Designing a minibinder against a pentapeptide repeat protein

The surface that the binder covers runs across strands, loops and a short helical stretch of a pentapeptide repeat-containing protein from an unclassified Halodesulfovibrio. It mixes aromatic rings, aliphatic side chains and polar groups. The sequence used here may be only one domain of the protein.

Target sequence: MRQSHFELLSNGSRAWNNWRNEYPEVEPDLSSADLSEKNLSGYNLHSCNLQHATLANCDLQDVNLTNANLEGANLAGSYVYWTTLSNAKICMLQLAKANVWKPIM

The binder is a helical miniprotein of 74 residues, and its starting version has no reliably predicted position on the target.

Starting binder sequence: SRLPKKYLKQLSEVNKKLLNGEIEIDEAADQEFEIIMKAQDEGFSIKKPSPEDKRQVKEILRQLKEGIEKAEAQ

Backbone model:
Amino acid sequence: MRQSHFELLSNGSRAWNNWRNEYPEVEPDLSSADLSEKNLSGYNLHSCNLQHATLANCDLQDVNLTNANLEGANLAGSYVYWTTLSNAKICMLQLAKANVWKPIM
Amino acid sequence: SRLPKKYLKQLSEVNKKLLNGEIEIDEAADQEFEIIMKAQDEGFSIKKPSPEDKRQVKEILRQLKEGIEKAEAQ
């Protein structure tokens, strides 16, 4: 992961999303990050590298994960509600460990 | 987040029971539908679920359970 990208998450979803809009060419590197138990609801995580990240027990309600790379990510106990997963690299076994309601595939 | 933690925990418990084999897909979908309806009735800002939403949930749960069974058979 890139430490500066990981630290930007603490600025809240509005600040994160503004940064994403200002620099749309950047693909955040959150690989192997420990994001467990965070409230990430509403974050724009499109095209993020989340390979091997820990997203256990995260609130992912309304998160945009379009084109995100979630290979090897741990989603156990997370809340995948109205989460956008279009073209994300994720398998059904990973989702089976999450709480799922109306994802956008 | 739109759903308070008490409802998130209830939904999580339904999913655990499904994966542990304590309930089947139809019952899990029914229980999840009821939890979302109660949250909506209490005035939380969420979309009212429809019968089509329940059908979609059943299909997702079926695919997830099949994926787990396939992985365990290997």
């Amino acid at each position: 992961m890139r430490q500066s990208h990981f630290e930007l998450l603490s600025n809240g979803s509005r600040a994160w999303n503004n940064w994403r809009n200002e620099y749309p060419e950047v693909e955040p590197d959150l690989s192997s990050a420990d994001l467990s138990e965070k409230n990430l609801s509403g974050y724009n995580l499109h095209s993020c590298n989340l390979q091997h990240a820990t997203l256990a027990n995260c609130d992912l309600q309304d998160v945009n994960l379009t084109n995100a790379n979630l290979e090897g990510a741990n989603l156990a106990g997370s809340y995948v509600y109205w989460t956008t997963l279009s073209n994300a690299k994720i398998c059904m076994l990973q989702l089976a460990k999450a709480n799922v309601w109306k994802p956008i595939m | 987040s739109r759903l308070p933690k008490k409802y998130l925990k209830q939904l999580s418990e339904v999913n655990k029971k499904l994966l542990n084999g304590e309930i089947e897909i139809d019952e899990a979908a029914d229980q999840e539908f009821e939890i979302i309806m109660k949250a909506q009735d209490e005035g939380f800002s969420i979309k009212k679920p429809s019968p089509e939403d329940k059908r979609q949930v059943k299909e997702i749960l079926r695919q997830l359970k099949e994926g787990i069974e396939k992985a365990e058979a290997q």

All structures and effects here come from computation, and none from experiment. Each mutant is built on the baseline, meaning the best design so far, and is compared with it. Substitutions always refer to the binder.

1. L3Q puts a polar amide in place of Leu3, in the binder's opening loop. With the starting pose uncertain, the leucine has no assignable partners. The predicted binding outlook for L3Q is negative. The mutant also lacks a dependable pose, so contacts cannot explain the decline, and the starting design remains the baseline.

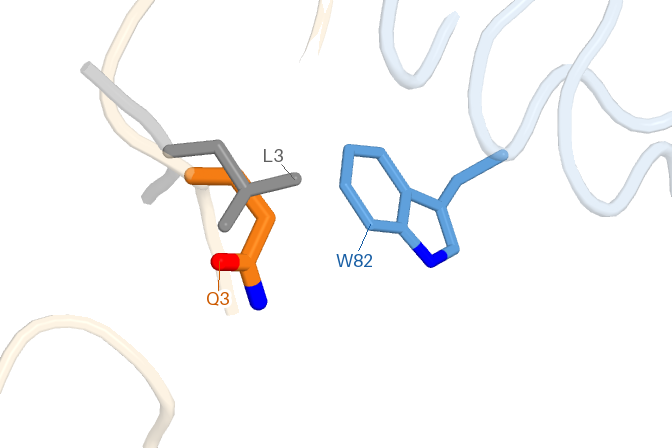
L3Q near target Trp82, with the old binder laid onto the new pose, the old side chain in gray, the new one in orange and target residues in blue. Only one of the repeated predictions is pictured each time, with dashes for its possible hydrogen bonds; the discussion ignores those that don't recur across predictions.

2. L3K+L64F adds a positive charge to the opening loop and an aromatic ring to helix 3. Neither original leucine has contacts we can trust at this stage. A note on this pair: predicted binding goes down. The binder's placement is still unresolved, and we cannot tell which substitution is responsible. Both are dropped.

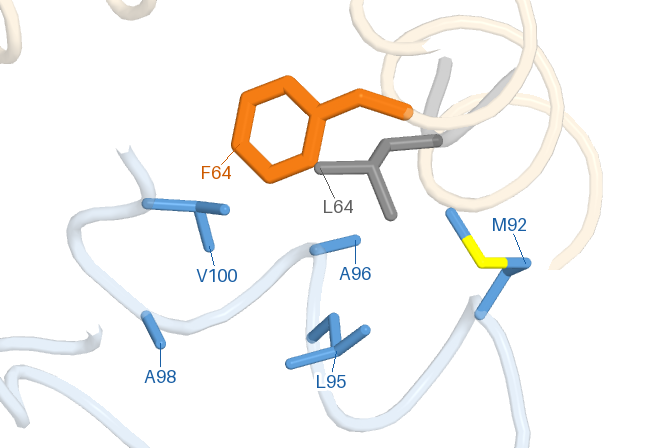
L64F beside target Met92, Leu95, Ala96, Ala98 and Val100.

3. S12A removes the hydroxyl from Ser12 in helix 1, another residue whose partners are undefined. When it comes to S12A, modelled binding gets better. The binder now takes a credible pose, with Ala12 resting against target Asn99. Alanine favors helices and is easier to bury than serine, and either property may help seat this helix. S12A enters the baseline.

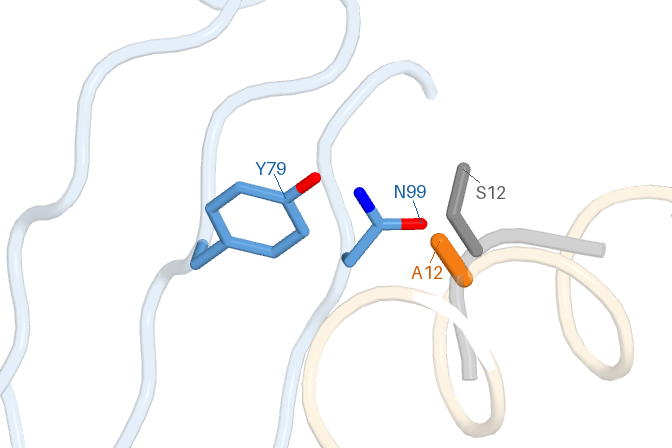
S12A with target Tyr79 and Asn99.

4. L3I shifts the branch point of binder Leu3. In the baseline, this residue lies against target Trp82 and makes a backbone hydrogen bond to target Gln61. With L3I, the binder is predicted to hold the target less firmly, and its pose becomes uncertain. Isoleucine is about as hydrophobic as leucine, which suggests that shape matters here: a branch next to the backbone may suit the loop poorly. Leucine stays.

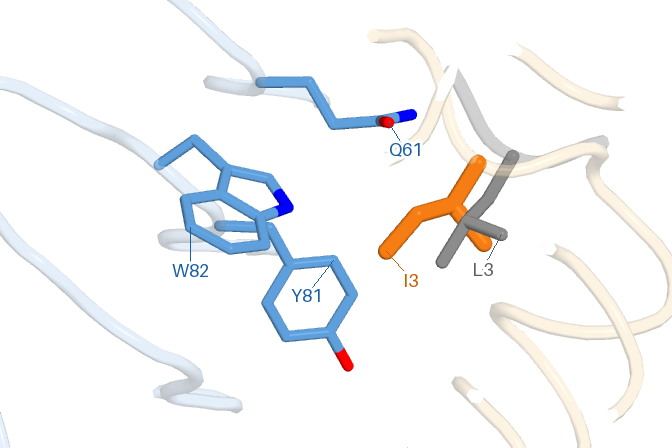
L3I with target Gln61, Tyr81 and Trp82.

5. N15A+L64F alters helices 1 and 3 together. Binder Asn15 hydrogen-bonds to the backbone of target Ala98, while binder Leu64 sits among target Met92, Leu95, Ala96 and Val100. Against the target, this mutant is computed to perform far worse than the baseline. No trustworthy pose remains. Alanine cannot make the side-chain hydrogen bond, and phenylalanine may be too bulky for the hydrophobic patch, but the pair does not separate these explanations. Neither substitution is kept.

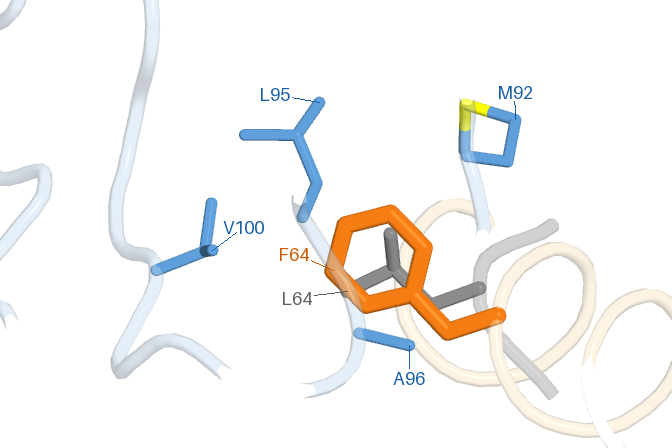
L64F among target Met92, Leu95, Ala96 and Val100.

6. L3W brings a large indole ring to the binder position that touches target Trp82 and bonds through its backbone to Gln61. The predicted binding outlook for L3W is strongly negative. The model no longer places the binder with confidence. Two tryptophans can stack in principle, but here the ring probably needs more room than the loop can provide. The baseline is unchanged.

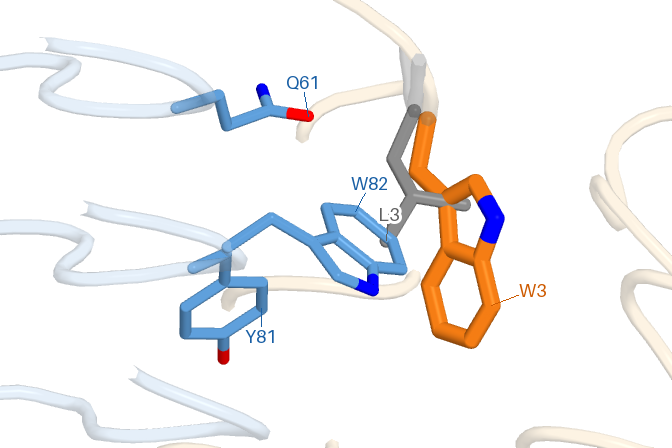
L3W with target Gln61, Tyr81 and Trp82.

7. N15Q lengthens binder Asn15 by one methylene while retaining the amide, the group suited to its hydrogen bond with the backbone of target Ala98. A note on N15Q: predicted binding goes up. Gln15 bonds to the backbone of both Ala98 and Val100 on the target, so the extra reach appears useful. Elsewhere, binder Leu11 and Phe33 come against target Trp101, and binder Gln63 replaces Leu64 in contact with target Met92. These shifts suggest a wider resettling of the interface. N15Q joins S12A in the baseline.

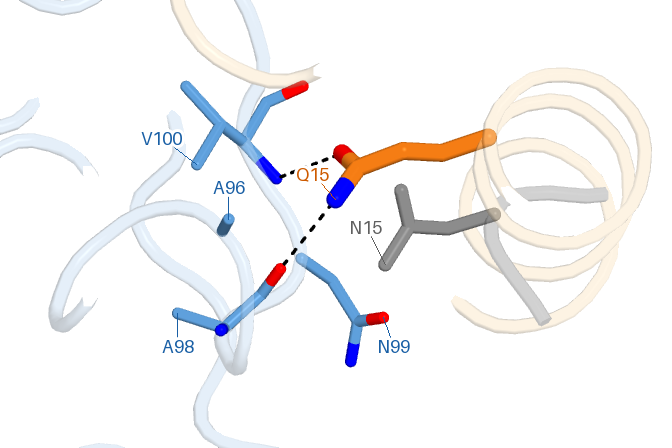
N15Q with target Ala96, Ala98, Asn99 and Val100.

8. Q15A cuts binder Gln15, the partner of the target backbone at Ala98 and Val100, down to a methyl group. For Q15A, modelled binding gets much worse, and the pose is no longer well defined. We can now compare three side chains at this position: glutamine is preferred to asparagine, and alanine falls far behind glutamine. The natural inference is that the target's backbone needs a polar partner long enough to reach it. Gln15 is retained.

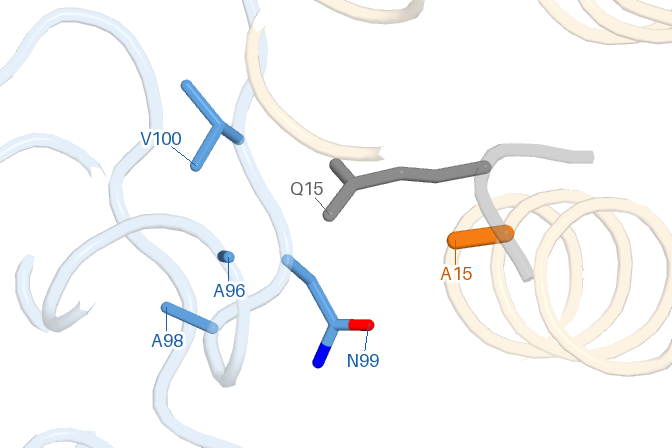
Q15A with target Ala96, Ala98, Asn99 and Val100.

9. R2M exchanges the charged Arg2 of the opening loop for an uncharged, flexible side chain. The arginine only grazes target Gln61 and Asp62. With R2M, the binder is expected to hold the target less firmly. Met2 lies against target Ser41 and Gln61, while binder Gln63 loses touch with target Met92. A positive charge near Asp62 may be worth more than nonpolar contact with this polar part of the surface. Arginine stays.

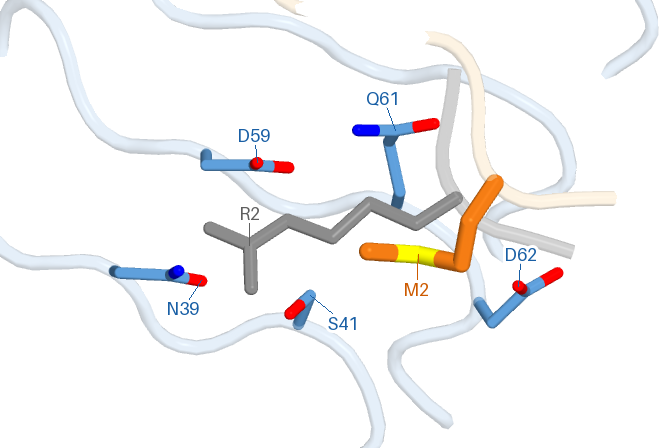
R2M with target Asn39, Ser41, Asp59, Gln61 and Asp62.

10. R2A+I36L shortens binder Arg2, which brushes target Gln61 and Asp62, and reshapes Ile36 in helix 2, which rests on target Trp101. Against the target, this mutant is predicted to do far worse than the baseline. Its placement becomes unreliable. Losing the charge could hurt, as it may have with methionine, and so could a changed fit against the tryptophan. The two effects cannot be told apart, and both substitutions are discarded.

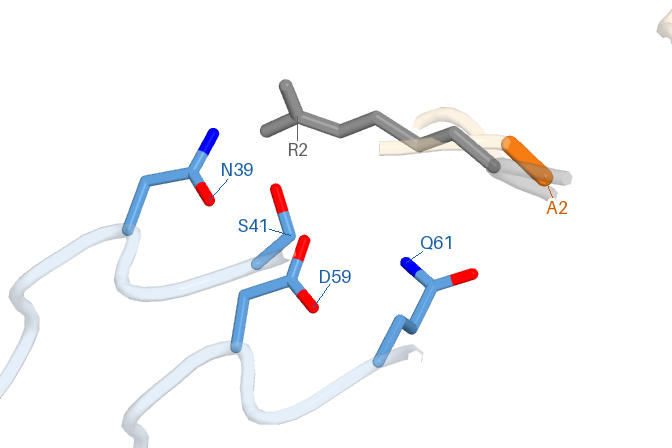
R2A with target Asn39, Ser41, Asp59 and Gln61.

11. L3M offers an unbranched hydrophobic chain in place of binder Leu3, which contacts target Trp82 and has the backbone bond to Gln61. The predicted binding outlook for L3M is sharply negative. Met3 still touches Trp82, but the hydrogen bond is gone, and binder Asp53 no longer presses against target Lys102. Glutamine, lysine (in a pair), isoleucine, tryptophan and methionine have all fared worse than leucine here. Its particular shape may be what positions the loop's backbone, and it is kept.

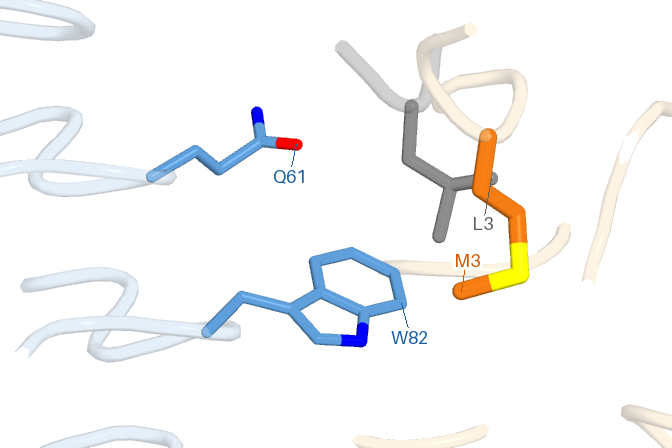
L3M with target Gln61 and Trp82.

12. L8A+K54M trims Leu8 in helix 1 and removes the charge of Lys54 in helix 3. Binder Leu8 meets target Tyr79 and Tyr81, with a backbone hydrogen bond to the latter, whereas Lys54 has no lasting partner on the target. A note on this pair: predicted binding goes up substantially. Ala8 preserves the leucine's contacts, Met54 also has no regular partner, and binder Leu3 now reaches target Tyr81. A smaller residue at position 8 may let the loop settle closer, although an indirect contribution from Met54 cannot be excluded. Both substitutions enter the baseline.

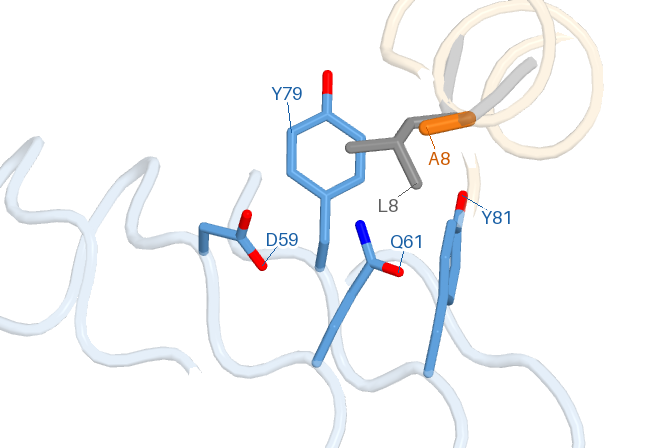
L8A with target Asp59, Gln61, Tyr79 and Tyr81.

13. E32V replaces binder Glu32, which lies along target Trp101 from helix 2, with a short hydrophobic residue. Turning to E32V, computed binding gets much worse. Val32 still touches Trp101, and binder Leu64 even regains target Met92, so the contacts do not account for the loss. Valine's weaker preference for helices or the missing negative charge could be involved. Glutamate stays.

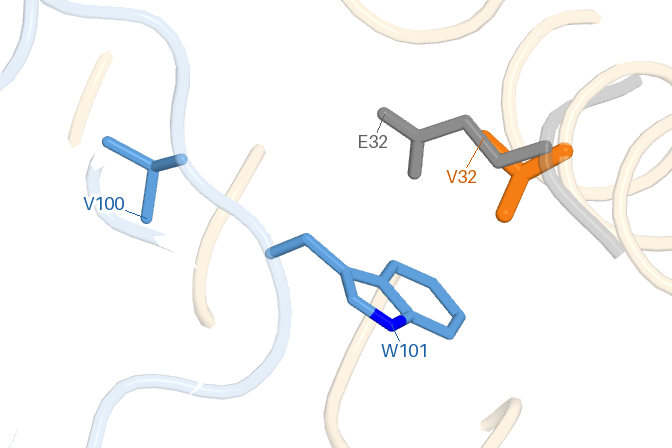
E32V with target Val100 and Trp101.

14. D53Y puts an aromatic ring in place of Asp53 in helix 3. This aspartate sits against target Lys102 and forms a salt bridge with it. With D53Y, the binder is predicted to hold the target far less firmly, and no dependable pose is found. Tyrosine cannot supply the negative charge and takes up much more space, both plausible costs beside the lysine. Asp53 is retained.

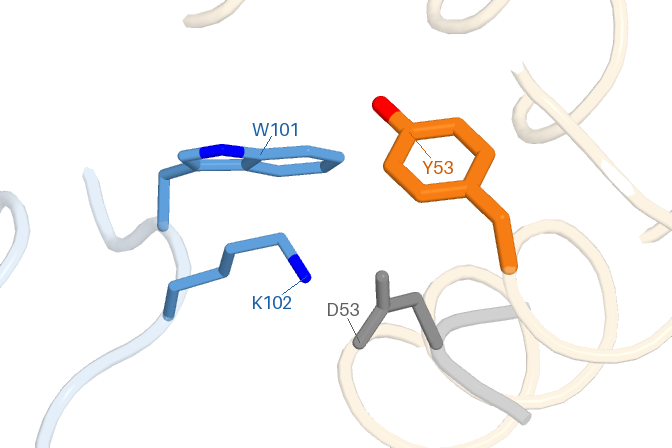
D53Y with target Trp101 and Lys102.

15. A8W greatly enlarges binder Ala8, which contacts target Tyr79 and Tyr81 and bonds to Tyr81 through its backbone. Against the target, the A8W mutant is expected to perform worse than the baseline. Trp8 keeps those interactions and extends to target Asp59 and Gln61. Binder Leu3, however, loses both its backbone bond to Gln61 and its contact with Tyr81. The ring seems to gain its contacts at the loop's expense, which agrees with the idea that position 8 is best left small. Alanine stays.

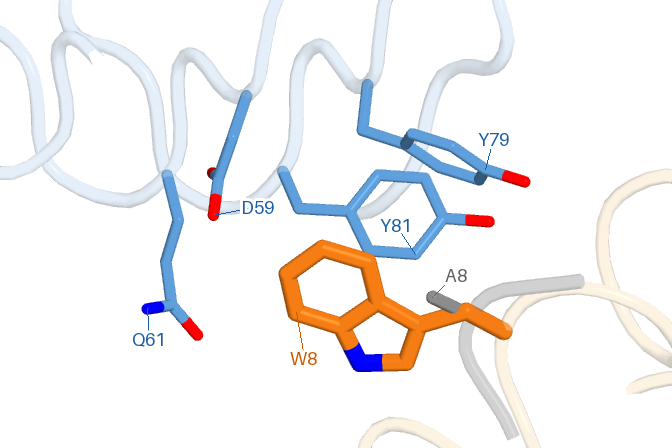
A8W with target Asp59, Gln61, Tyr79 and Tyr81.

16. I68V removes one carbon from binder Ile68, which leans on target Ala96 from helix 3. The predicted binding outlook for I68V is negative. Val68 makes only glancing contact with target Leu93 and Ala96. Because alanine projects so little from the target, the binder probably has to supply the length needed to close the gap. Isoleucine is kept.

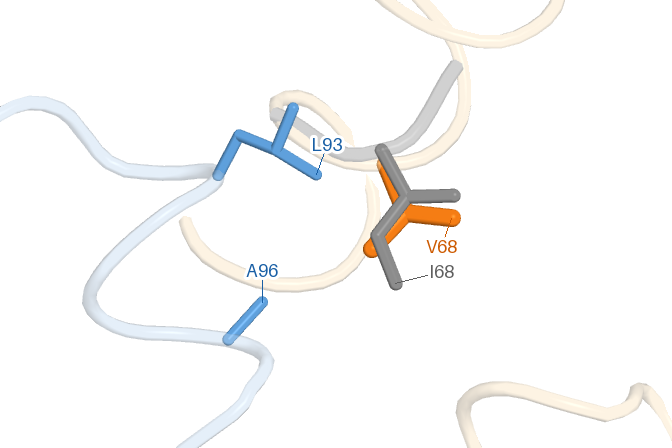
I68V with target Leu93 and Ala96.

17. K47P+G67A places proline in a binder loop and adds a methyl group to helix 3. Lys47 has no persistent contact with the target, and Gly67 only skims target Met92 and Leu93. A note on this pair: predicted binding goes up. Pro47 likewise has no regular partner, while Ala67 rests against Met92. Binder Leu64 also recovers Met92, and binder Ser1 gains a hydrogen bond to target Ser41. Alanine may fill a small gap and steady the helix, and proline may stiffen the loop, but neither can be credited alone. Both enter the baseline.

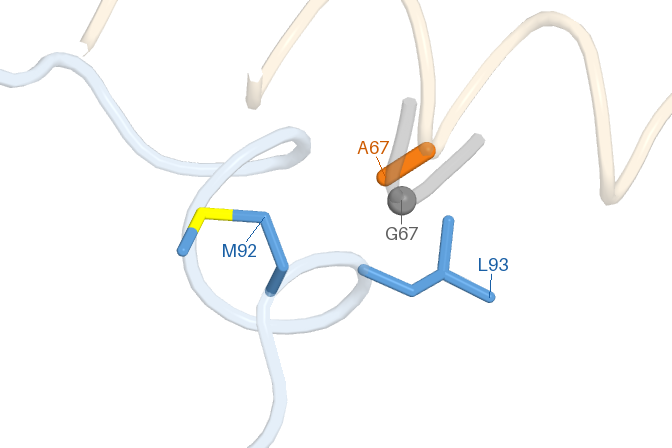
G67A with target Met92 and Leu93.

18. A67P introduces proline within helix 3, where binder Ala67 touches target Met92. When it comes to A67P, modelled binding gets much worse. Pro67 contacts target Met92 and Leu93, and binder Gln15 adds contact with target Asn99. Yet binder Gln63 and Leu64 both lose Met92, and binder Ala71 loses Leu93. Proline lacks the backbone NH that a helix needs, so a distortion probably pulls its neighbors off the target. Ala67 stays.

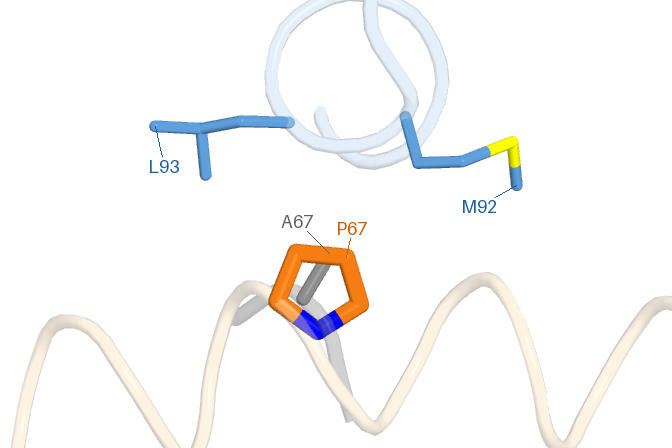
A67P with target Met92 and Leu93.

The best design overall is therefore the baseline reached with mutant 17, carrying L8A+S12A+N15Q+K47P+K54M+G67A. It is predicted to bind far better than the starting design, and its modelled interface is well defined.

Final binder sequence: SRLPKKYAKQLAEVQKKLLNGEIEIDEAADQEFEIIMKAQDEGFSIPKPSPEDMRQVKEILRQLKEAIEKAEAQ

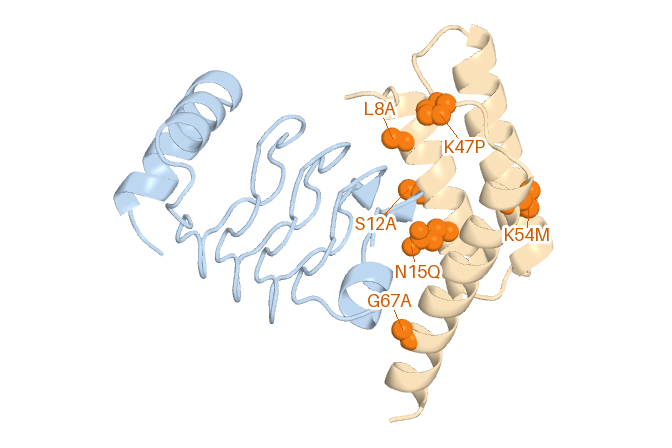
The whole final complex, with the target in pale blue, the binder in pale orange and the side chains that differ from the start as orange spheres.

What does this target want from a binder? At the polar end of the site, the predictions favor arginine at binder position 2 and leucine at position 3. In the final model, both bond through their backbones to target Gln61 and touch target Trp82. Arg2 also forms a salt bridge with target Asp62, Leu3 reaches target Tyr81, and Ser1 hydrogen-bonds to target Ser41 and Asp59. Along helix 1, the predictions favor small side chains at positions 8 and 12, facing the target's tyrosines and Asn99, and a long amide at position 15 for the target backbone at Ala98 and Val100.

Target Trp101 is surrounded by binder Leu11, Glu32, Phe33, Ile36 and Val57, though only position 32 was changed on its own, with glutamate preferred to valine. Next to it, target Lys102 appears to want an acidic partner at binder position 53. The target's hydrophobic stretch from Met92 to Ala96 is covered by binder Gln63, Leu64, Ala67, Ile68 and Ala71, where the predictions favor an unbroken helix with closely fitting aliphatic side chains.

The predictions argue against replacing binder Leu3, placing a bulky ring at position 8, removing the amide at 15 or the charges at 2, 32 and 53, shortening Ile68, and putting proline at 67. Phenylalanine at 64 also looks unpromising, although it was tried only in pairs. Throughout, a new contact is best judged together with what it does to the rest of the modelled interface.